Client: What is the target, and where does the antibody sit?

Consultant: It is an acylphosphatase from an unclassified Candidatus Micrarchaeota archaeon. The site spans helical surface and neighbouring loops. All structures and binding outcomes here are computed, not measured.

Client: The target sequence is MVFGKFVNVNARIHVDGLVQGVNYRSFTFSNARELGIVGSVENLPDGTVGIECEGEKKLIEQFVALCKRGPSGALIRKVDVAYGKPRGKFKNFSVKF

The starting Fv, numbered sequentially along each chain, is VH: QVQLKQSGAELVRPGASVKLSCKASGYLFNVFGMNWLKKRPGQGLEWIARIDLDDGEIYYNENFKDKATLTAEKSSSNVYMQLSSLTSEDSAVYFCARSPPKGSSINPRLINVWGTGTTVTVSS VL: DIVMTQSQKFMSTSGGDRVSITCKTSQNIGNDVAWFQQKPGQSPKLLIYSASTRHTGVSDRFTGSGSGTEFIFTISYAQSEDLADYFCHQIKTDPTTFGAGTKLELK

The two are predicted to dock like this:
């Protein structure tokens, strides 16, 4: 039996729509904590939400799917995702200003 | 909302077997772990076993490997524990409890959500 | 198996005071300890993990500290809703093991 290896990735997620003031950052924080993903989420000056996260590839893919759905109060028009090599710069998941 | 709903109380005879169920909802069932634990009055909790739902691997406490058998049904988000050859020492409250995914930044042995508990009474 | 010892079975509070519960381990477990609260007729609730990390939604009145073989759980200002059983859990190695619990009572 071949035991699969865990592969870590970095993901940068940009969420456009009615996504500020609708508990999007709280939703993101809770799901990241549940999945054991590190990174940050912030409201951006243009009204969008930016997320950078790192974790095991399968878990990051699940997290991206959750971010595309968003909380019930959000109207999500577009989600852009860019994957890359982990940078090792996060120790937890935080909400940033 | 994350919930772990357990089957109802069981009254069973010595020597019989019982199968307890734990229905999960409100989270990605197939990426988390699930534990079973035993609580007897006046005694501490005992960890019985853990199943990792992503790959189906099961870890047993040596003291329970001939007593307990874990199975899961992914399509219904259920985890089961069968207890065999019941004695009065098996009378207890049994909990299912969720652990973080393997490969996450959080220790996969952590228990972060507990089920409602099932009382098993083995009568003589 | 790693033995988890909570030497106090009962503790009393008059309300508004600081309460500290100690958990000692038979082996060094780093910071691989969690603290749970359980009220009568309810399931346990995770309060603290990794020795000092507060679980999401848990009041900042609850803190954890220590490492290695001695861990301390503290309620900074005990309230009536804090009357419960509190127990530690080592998660360094299987079988994971629990303290016997400390019941916090009024008076």
């Amino acid at each position: 039996m071949v035991f699969g290896k865990f592969v870590n990735v970095n993901a940068r997620i940009h969420v456009d729509g009615l996504v500020q003031g609708v508990n999007y950052r709280s939703f993101t924080f809770s799901n990241a904590r549940e999945l054991g993903i590190v990174g940050s989420v912030e409201n951006l000056p243009d009204g969008t939400v930016g997320i950078e996260c790192e974790g095991e590839k399968k878990l990051i893919e699940q997290f991206v799917a959750l971010c595309k759905r968003g909380p019930s109060g959000a109207l999500i028009r577009k989600v852009d995702v860019a994957y890359g090599k982990p940078r090792g710069k996060f120790k937890n998941f935080s909400v940033k200003f | 909302q994350v919930q772990l709903k357990q089957s109802g109380a069981e009254l069973v005879r010595p020597g019989a077997s019982v199968k307890l169920s734990c229905k999960a909802s409100g989270y990605l069932f197939n990426v988390f772990g699930m534990n079973w634990l035993k609580k007897r009055p006046g005694q501490g909790l005992e960890w019985i076993a853990r199943i990792d739902l992503d790959d189906g691997e099961i870890y047993y406490n040596e003291n329970f490997k001939d007593k307990a058998t874990l199975t899961a049904e992914k399509s219904s988000s259920n985890v089961y524990m069968q207890l065999s050859s019941l004695t009065s020492e098996d009378s207890a409250v049994y909990f299912c409890a969720r652990s973080p995914p393997k490969g996450s930044s959080i220790n996969p042995r952590l228990i972060n959500v507990w089920g409602t508990g099932t009382t098993v009474t083995v009568s003589s | 198996d790693i033995v988890m010892t909570q030497s106090q079975k009962f503790m009393s509070t008059s309300g508004g005071d600081r309460v500290s519960i100690t958990c000692k381990t038979s082996q060094n477990i780093g910071n691989d300890v969690a603290w749970f609260q359980q009220k009568p007729g309810q399931s346990p609730k995770l309060l603290i993990y990794s020795a000092s990390t507060r679980h999401t939604g848990v009041s900042d009145r609850f803190t954890g500290s220590g490492s290695g073989t001695e861990f301390i759980f503290t309620i900074s200002y005990a309230q009536s809703e804090d009357l419960a059983d509190y127990f530690c859990h080592q998660i360094k190695t299987d079988p994971t093991t629990f303290g016997a619990g400390t019941k916090l009572e009024l008076k």

What about heavy R98Y with light Y49L? Heavy Arg98 forms a salt bridge with target Glu34, and light Tyr49 grazes target Arg33.

Consultant: Predicted binding is essentially unchanged, so the starting design stays. The antibody adopts another pose, with both new residues brushing target Phe3, which obscures the salt bridge's worth.

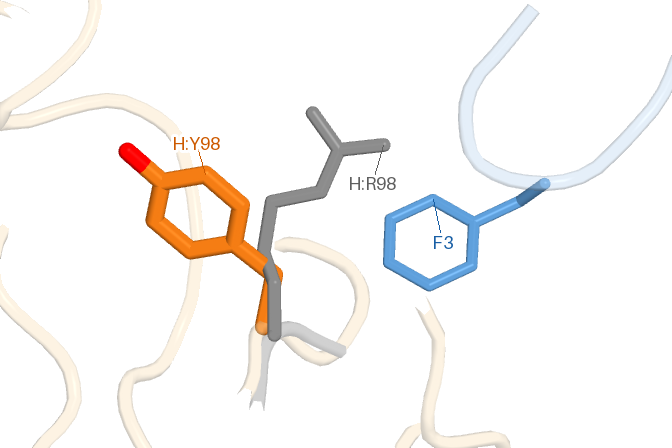
Heavy R98Y near target Phe3, old binder overlaid on the new pose; close-ups show old side chains gray, new ones orange and target residues blue. Here and below, any dashes link polar atoms that lie close in one sampled model; a bond that most other predictions lack is treated as absent in the text.

Client: And heavy F32N/S105N? Phe32, in CDR-H1, rests against target Glu34 and Leu35; Ser105, in CDR-H3, hydrogen-bonds to target Gly36's backbone.

Consultant: This candidate is predicted to impair binding severely. No reliable pose emerges, perhaps because polar asparagine cannot replace the ring's hydrophobic contact, though either swap could be responsible.

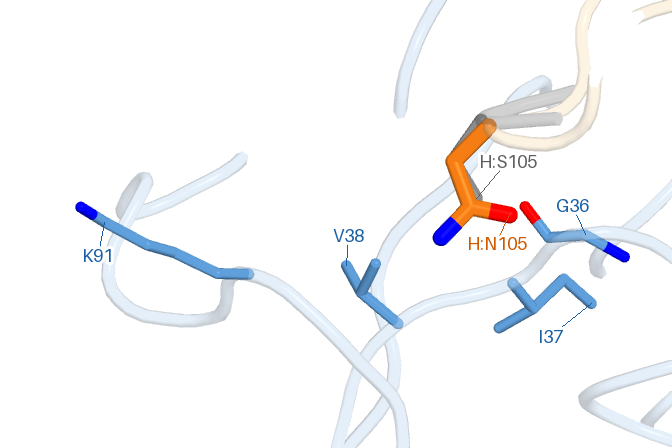
Heavy S105N with target Gly36, Ile37, Val38 and Lys91.

Client: What of heavy I106Y? This CDR-H3 isoleucine lies against target Gly36.

Consultant: The swap is predicted to improve binding and is carried forward. Tyr106 keeps that contact, leans on target Arg33 and hydrogen-bonds to its backbone. A broad ring with a hydroxyl probably suits this exposed backbone. Heavy Leu28 also shifts from target Gln62 to Leu66.

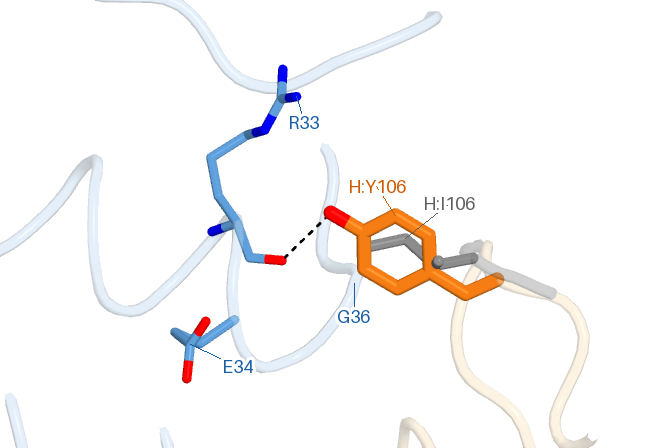
Heavy I106Y with target Arg33, Glu34 and Gly36.

Client: Suppose we take heavy Y27T/S104T/Y106R? Tyr27 skims target Glu34, Ser104 contacts target Gly36, and Tyr106 holds target Arg33 and Gly36.

Consultant: Against the best design so far, it is predicted to impair binding sharply. Its placement is uncertain; a positive charge beside target Arg33 may contribute.

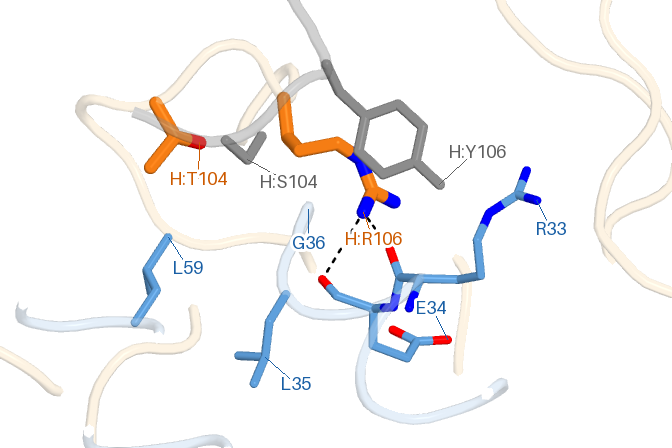
Heavy Y106R and S104T with target Arg33 through Gly36 and Leu59.

Client: How about heavy F32H/G103F with light Y49W? Heavy Phe32 covers target Glu34 and Leu35, heavy Gly103 grazes target Phe6, Glu56 and Leu59, and light Tyr49 brushes target Arg33.

Consultant: Together they are predicted to impair binding. Heavy Phe103 meets target Phe6 and Glu56, but heavy Lys102 loses Phe6. Heavy His32 only skims its partners, and light Trp49 makes no lasting contact. The losses apparently outweigh the gain.

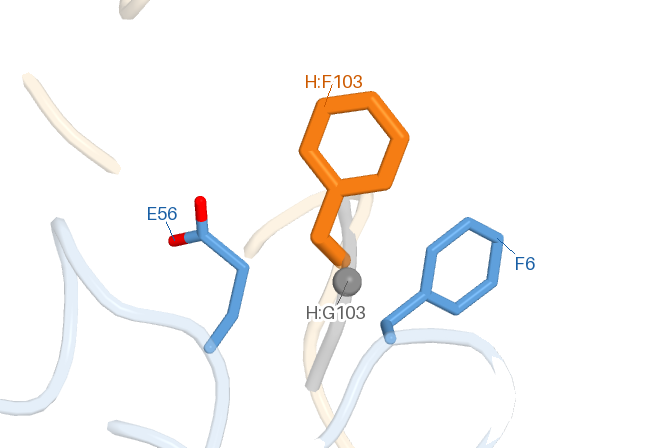
Heavy G103F with target Phe6 and Glu56.

Client: And heavy V31H/Y106W? Val31 sits against target Leu59 and Gln62, while Tyr106 bonds to target Arg33's backbone.

Consultant: A large impairment is predicted, without a dependable pose. Tryptophan lacks the hydroxyl, and histidine may fit poorly against leucine.

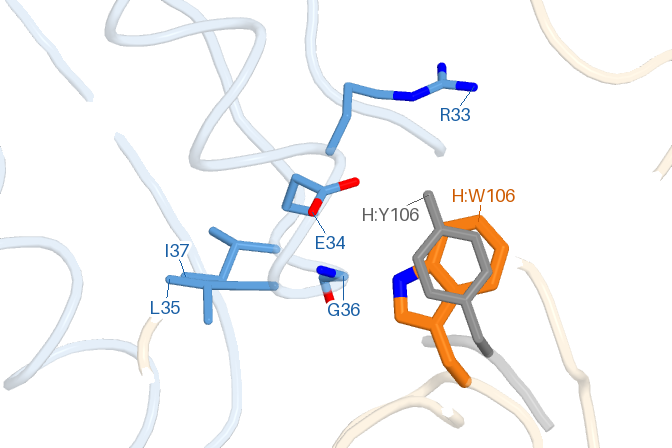
Heavy Y106W overlaid on the earlier pose, with target Arg33 through Ile37.

Client: What about heavy S105A/Y106E with light Y49Q? The heavy residues hydrogen-bond to the backbone of target Gly36 and Arg33 respectively; the light tyrosine grazes Arg33.

Consultant: That is predicted to impair binding greatly, leaving the docking unresolved. Glutamate might complement target Arg33, but in this combination it apparently cannot replace the ring.

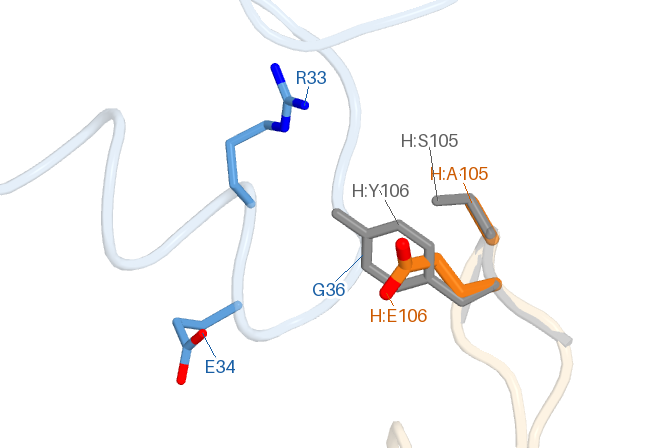
Heavy S105A and Y106E with target Arg33, Glu34 and Gly36.

Client: Consider heavy L28A/R98A/Y106F. The old residues engage target Leu66, Glu34, and Arg33 with Gly36, respectively.

Consultant: The swaps are predicted to impair binding, and the antibody relocates. Heavy Ala28 makes a backbone hydrogen bond with target Gly21, heavy Phe106 meets target Gly17, Leu18, Leu75 and Arg77, and heavy Ala98 has no steady partner. Removing the salt bridge and hydroxyl together may release the original site.

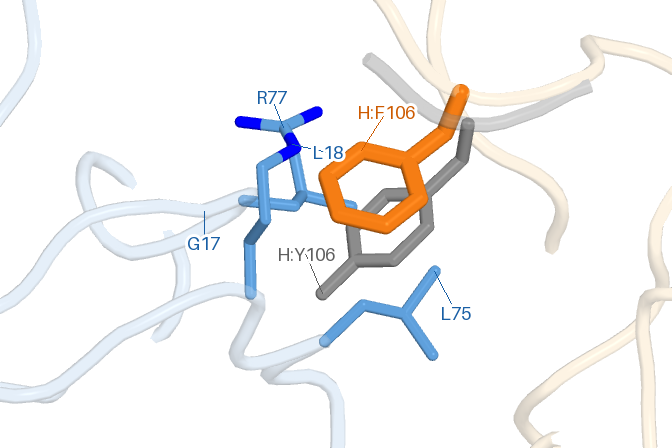
Heavy Y106F with target Gly17, Leu18, Leu75 and Arg77, old binder overlaid on the new pose.

Client: And heavy S105G with light T56V? The serine hydrogen-bonds to target Gly36; the threonine, in CDR-L2, just reaches target Arg33.

Consultant: This pair is predicted to improve binding, giving the best design so far. Light Val56 settles against target Arg33, plausibly along its hydrocarbon stem. Heavy Gly105 makes no steady contact, heavy Ser104 loosens from target Gly36, and heavy Pro101 leaves target Leu35. The serine's bonds thus look dispensable, but neither swap earns sole credit.

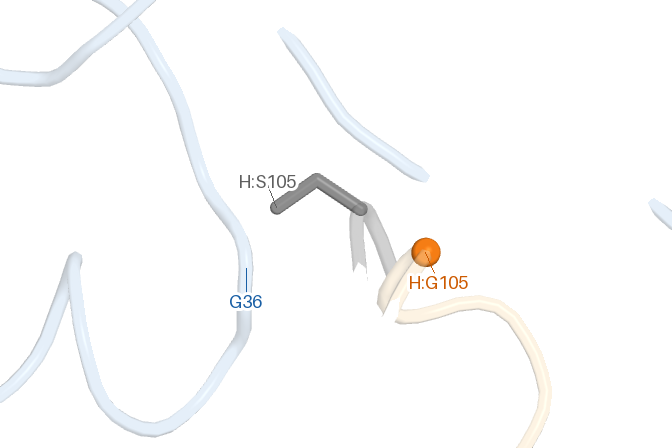
Heavy S105G with target Gly36.

Client: What of heavy L28V/G103I/S104D? Leu28 touches target Leu35, Gln62 and Leu66. Gly103 skims target Phe6, Glu56 and Leu59; Ser104 skims target Leu35, Gly36 and Leu59.

Consultant: They are predicted to impair binding markedly, with no trustworthy pose. Isoleucine could strain the loop, and aspartate brings charge near hydrophobic surface.

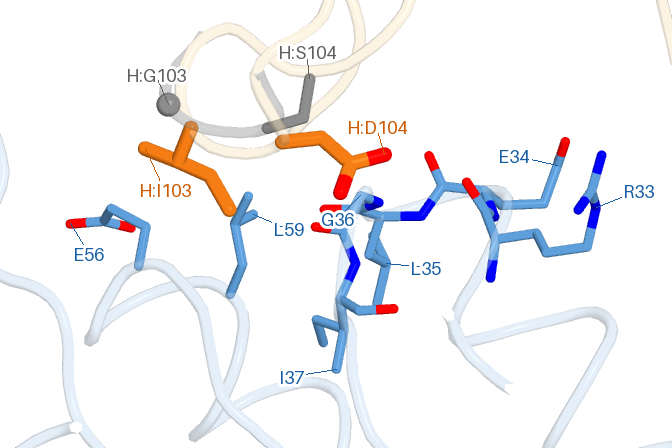
Heavy S104D and G103I overlaid on the earlier pose, with target Arg33 through Ile37, Glu56 and Leu59.

Client: How about heavy D54K/G103Y? Asp54, in CDR-H2, grazes target Lys58, and Gly103 lightly touches target Phe6, Glu56 and Leu59.

Consultant: The candidate is predicted to impair binding. Yet heavy Lys54 forms a salt bridge with target Glu56 and contacts Lys58 and Leu59. Heavy Tyr103 meets target Glu56 and Phe6, bonding to the latter's backbone, and heavy Asn107 and Pro108 reach target Phe3. Heavy Lys102 again loses target Phe6, but the contacts alone don't explain the result.

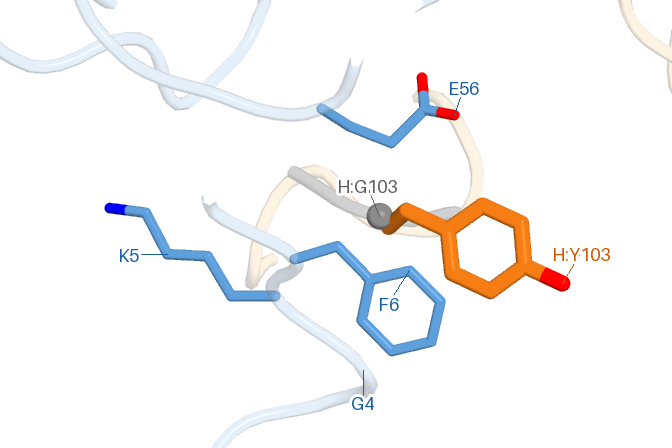
Heavy G103Y with target Gly4, Lys5, Phe6 and Glu56.

Client: And heavy L28M/K102Y/S104T? Leu28 lies against target Leu35, Gln62 and Leu66, Lys102 against target Phe6, and Ser104 brushes target Gly36 and both Leu35 and Leu59.

Consultant: Strong impairment is predicted, and no convincing complex forms. Extra bulk in CDR-H3 is one possible cause.

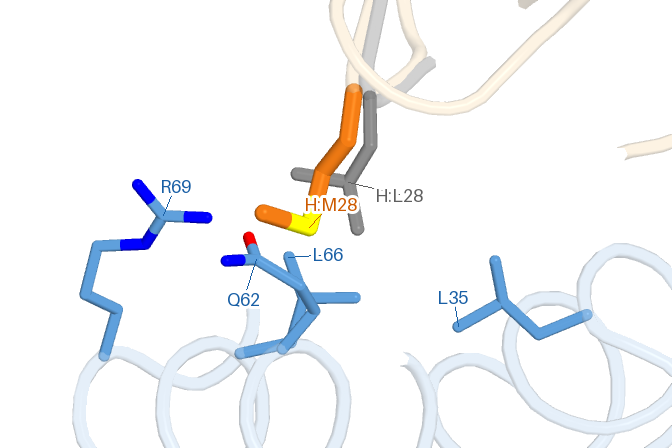
Heavy L28M overlaid on the earlier pose, with target Leu35, Gln62, Leu66 and Arg69.

Client: What about heavy K102A/Y106G? Lys102 touches target Phe6, while Tyr106 covers target Gly36 and bonds to Arg33.

Consultant: These are predicted to impair binding drastically. The pose is undetermined, probably because two contacting side chains vanish at once.

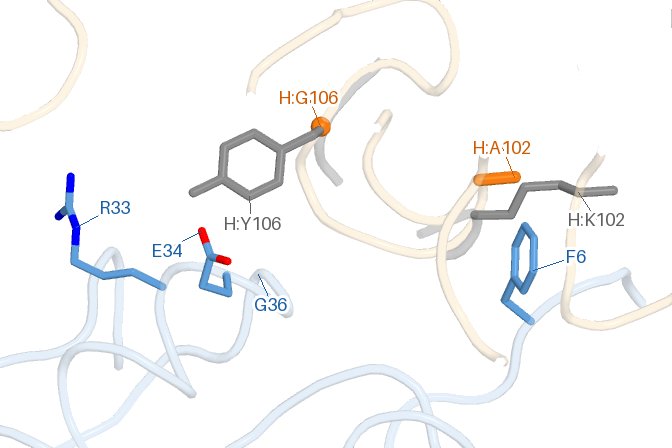
Heavy K102A and Y106G overlaid on the earlier pose, with target Phe6, Arg33, Glu34 and Gly36.

Client: Suppose heavy D54N/P101K? Asp54 grazes target Lys58, and Pro101 rests on target Leu59.

Consultant: Predicted binding is badly impaired, with no credible placement. Proline may both shape CDR-H3 and suit leucine better than a charged residue does.

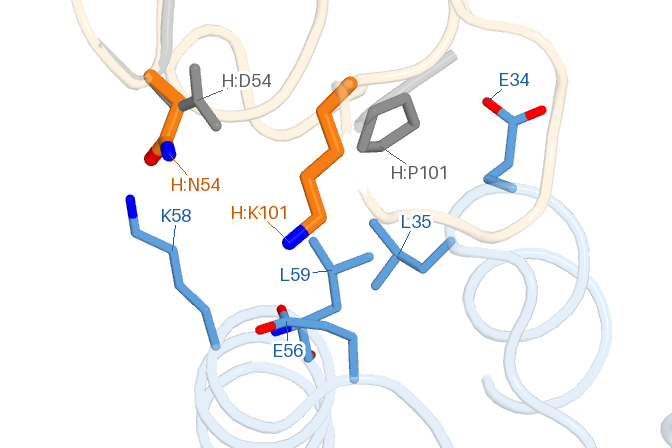
Heavy P101K and D54N overlaid on the earlier pose, with target Glu34, Leu35, Glu56, Lys58 and Leu59.

Client: And heavy Y27F/R98F? Tyr27 skims target Glu34, which Arg98 holds by a salt bridge.

Consultant: This is predicted to impair binding substantially, and docking is unreliable. Neither phenylalanine offers the carboxylate a polar partner, which may matter.

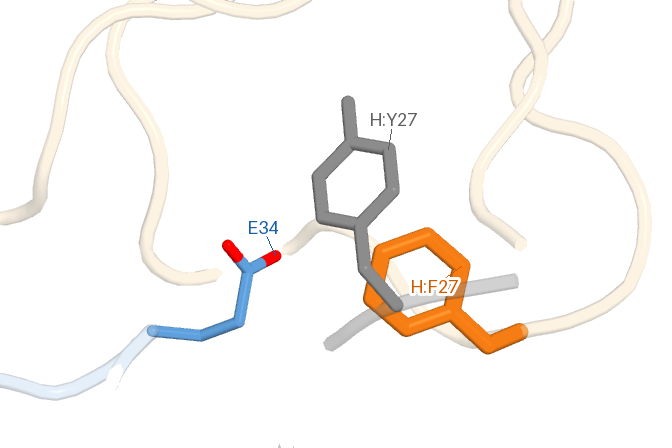
Heavy Y27F overlaid on the earlier pose, with target Glu34.

Client: What of heavy L28V/D52Y/K102Q? Leu28 contacts target Leu35, Gln62 and Leu66, Asp52 has no steady partner, and Lys102 touches target Phe6.

Consultant: The combination is predicted to improve binding and is kept. Heavy Val28 retains target Gln62 and Leu66, heavy Gln102 retains target Phe6, and heavy Tyr52 stays clear. The contacts don't explain the gain, although Val28's presence suggests the CDR-H3 swaps caused its earlier setback.

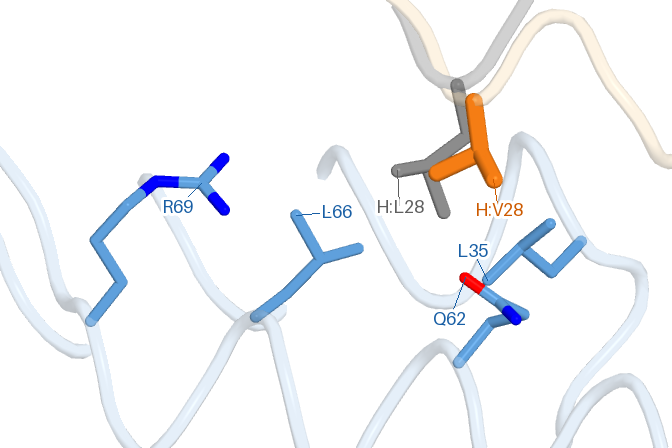
Heavy L28V with target Leu35, Gln62, Leu66 and Arg69.

Client: Which design is best overall?

Consultant: That one, with far better predicted binding than the start and a confidently modelled interface. It carries heavy L28V/D52Y/K102Q/S105G/I106Y and light T56V: VH: QVQLKQSGAELVRPGASVKLSCKASGYVFNVFGMNWLKKRPGQGLEWIARIYLDDGEIYYNENFKDKATLTAEKSSSNVYMQLSSLTSEDSAVYFCARSPPQGSGYNPRLINVWGTGTTVTVSS VL: DIVMTQSQKFMSTSGGDRVSITCKTSQNIGNDVAWFQQKPGQSPKLLIYSASTRHVGVSDRFTGSGSGTEFIFTISYAQSEDLADYFCHQIKTDPTTFGAGTKLELK

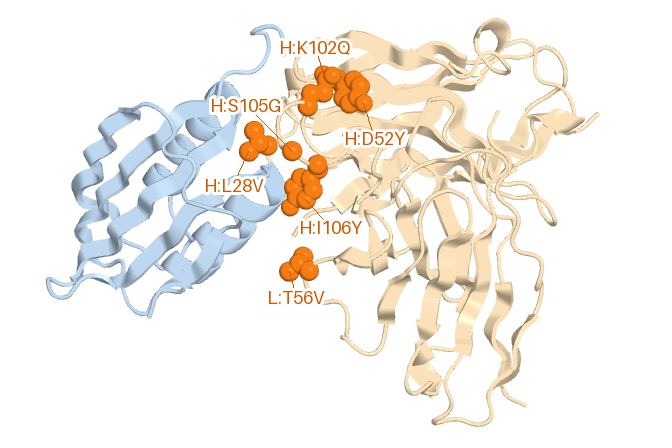
The final complex, target pale blue and binder pale orange, with changed side chains as orange spheres.

Client: So what does this target want?

Consultant: The predictions favor tyrosine at heavy 106, against target Arg33 and Gly36; this is the only gain traced to a single swap. They favor hydrophobic contacts: light Val56 on target Arg33, heavy Phe32 on target Glu34 and Leu35, heavy Val31 and Pro101 on target Leu59, and heavy Val28 on target Gln62 and Leu66. Heavy 102 suits a long, flexible side chain against target Phe6. Heavy Arg98 and Asp55 supply salt bridges to target Glu34 and Lys5.

Avoid bulk at heavy 103, larger residues at heavy 104, and replacing heavy Tyr106, Phe32 or Pro101. These cautions are tentative, since each comes from combined swaps.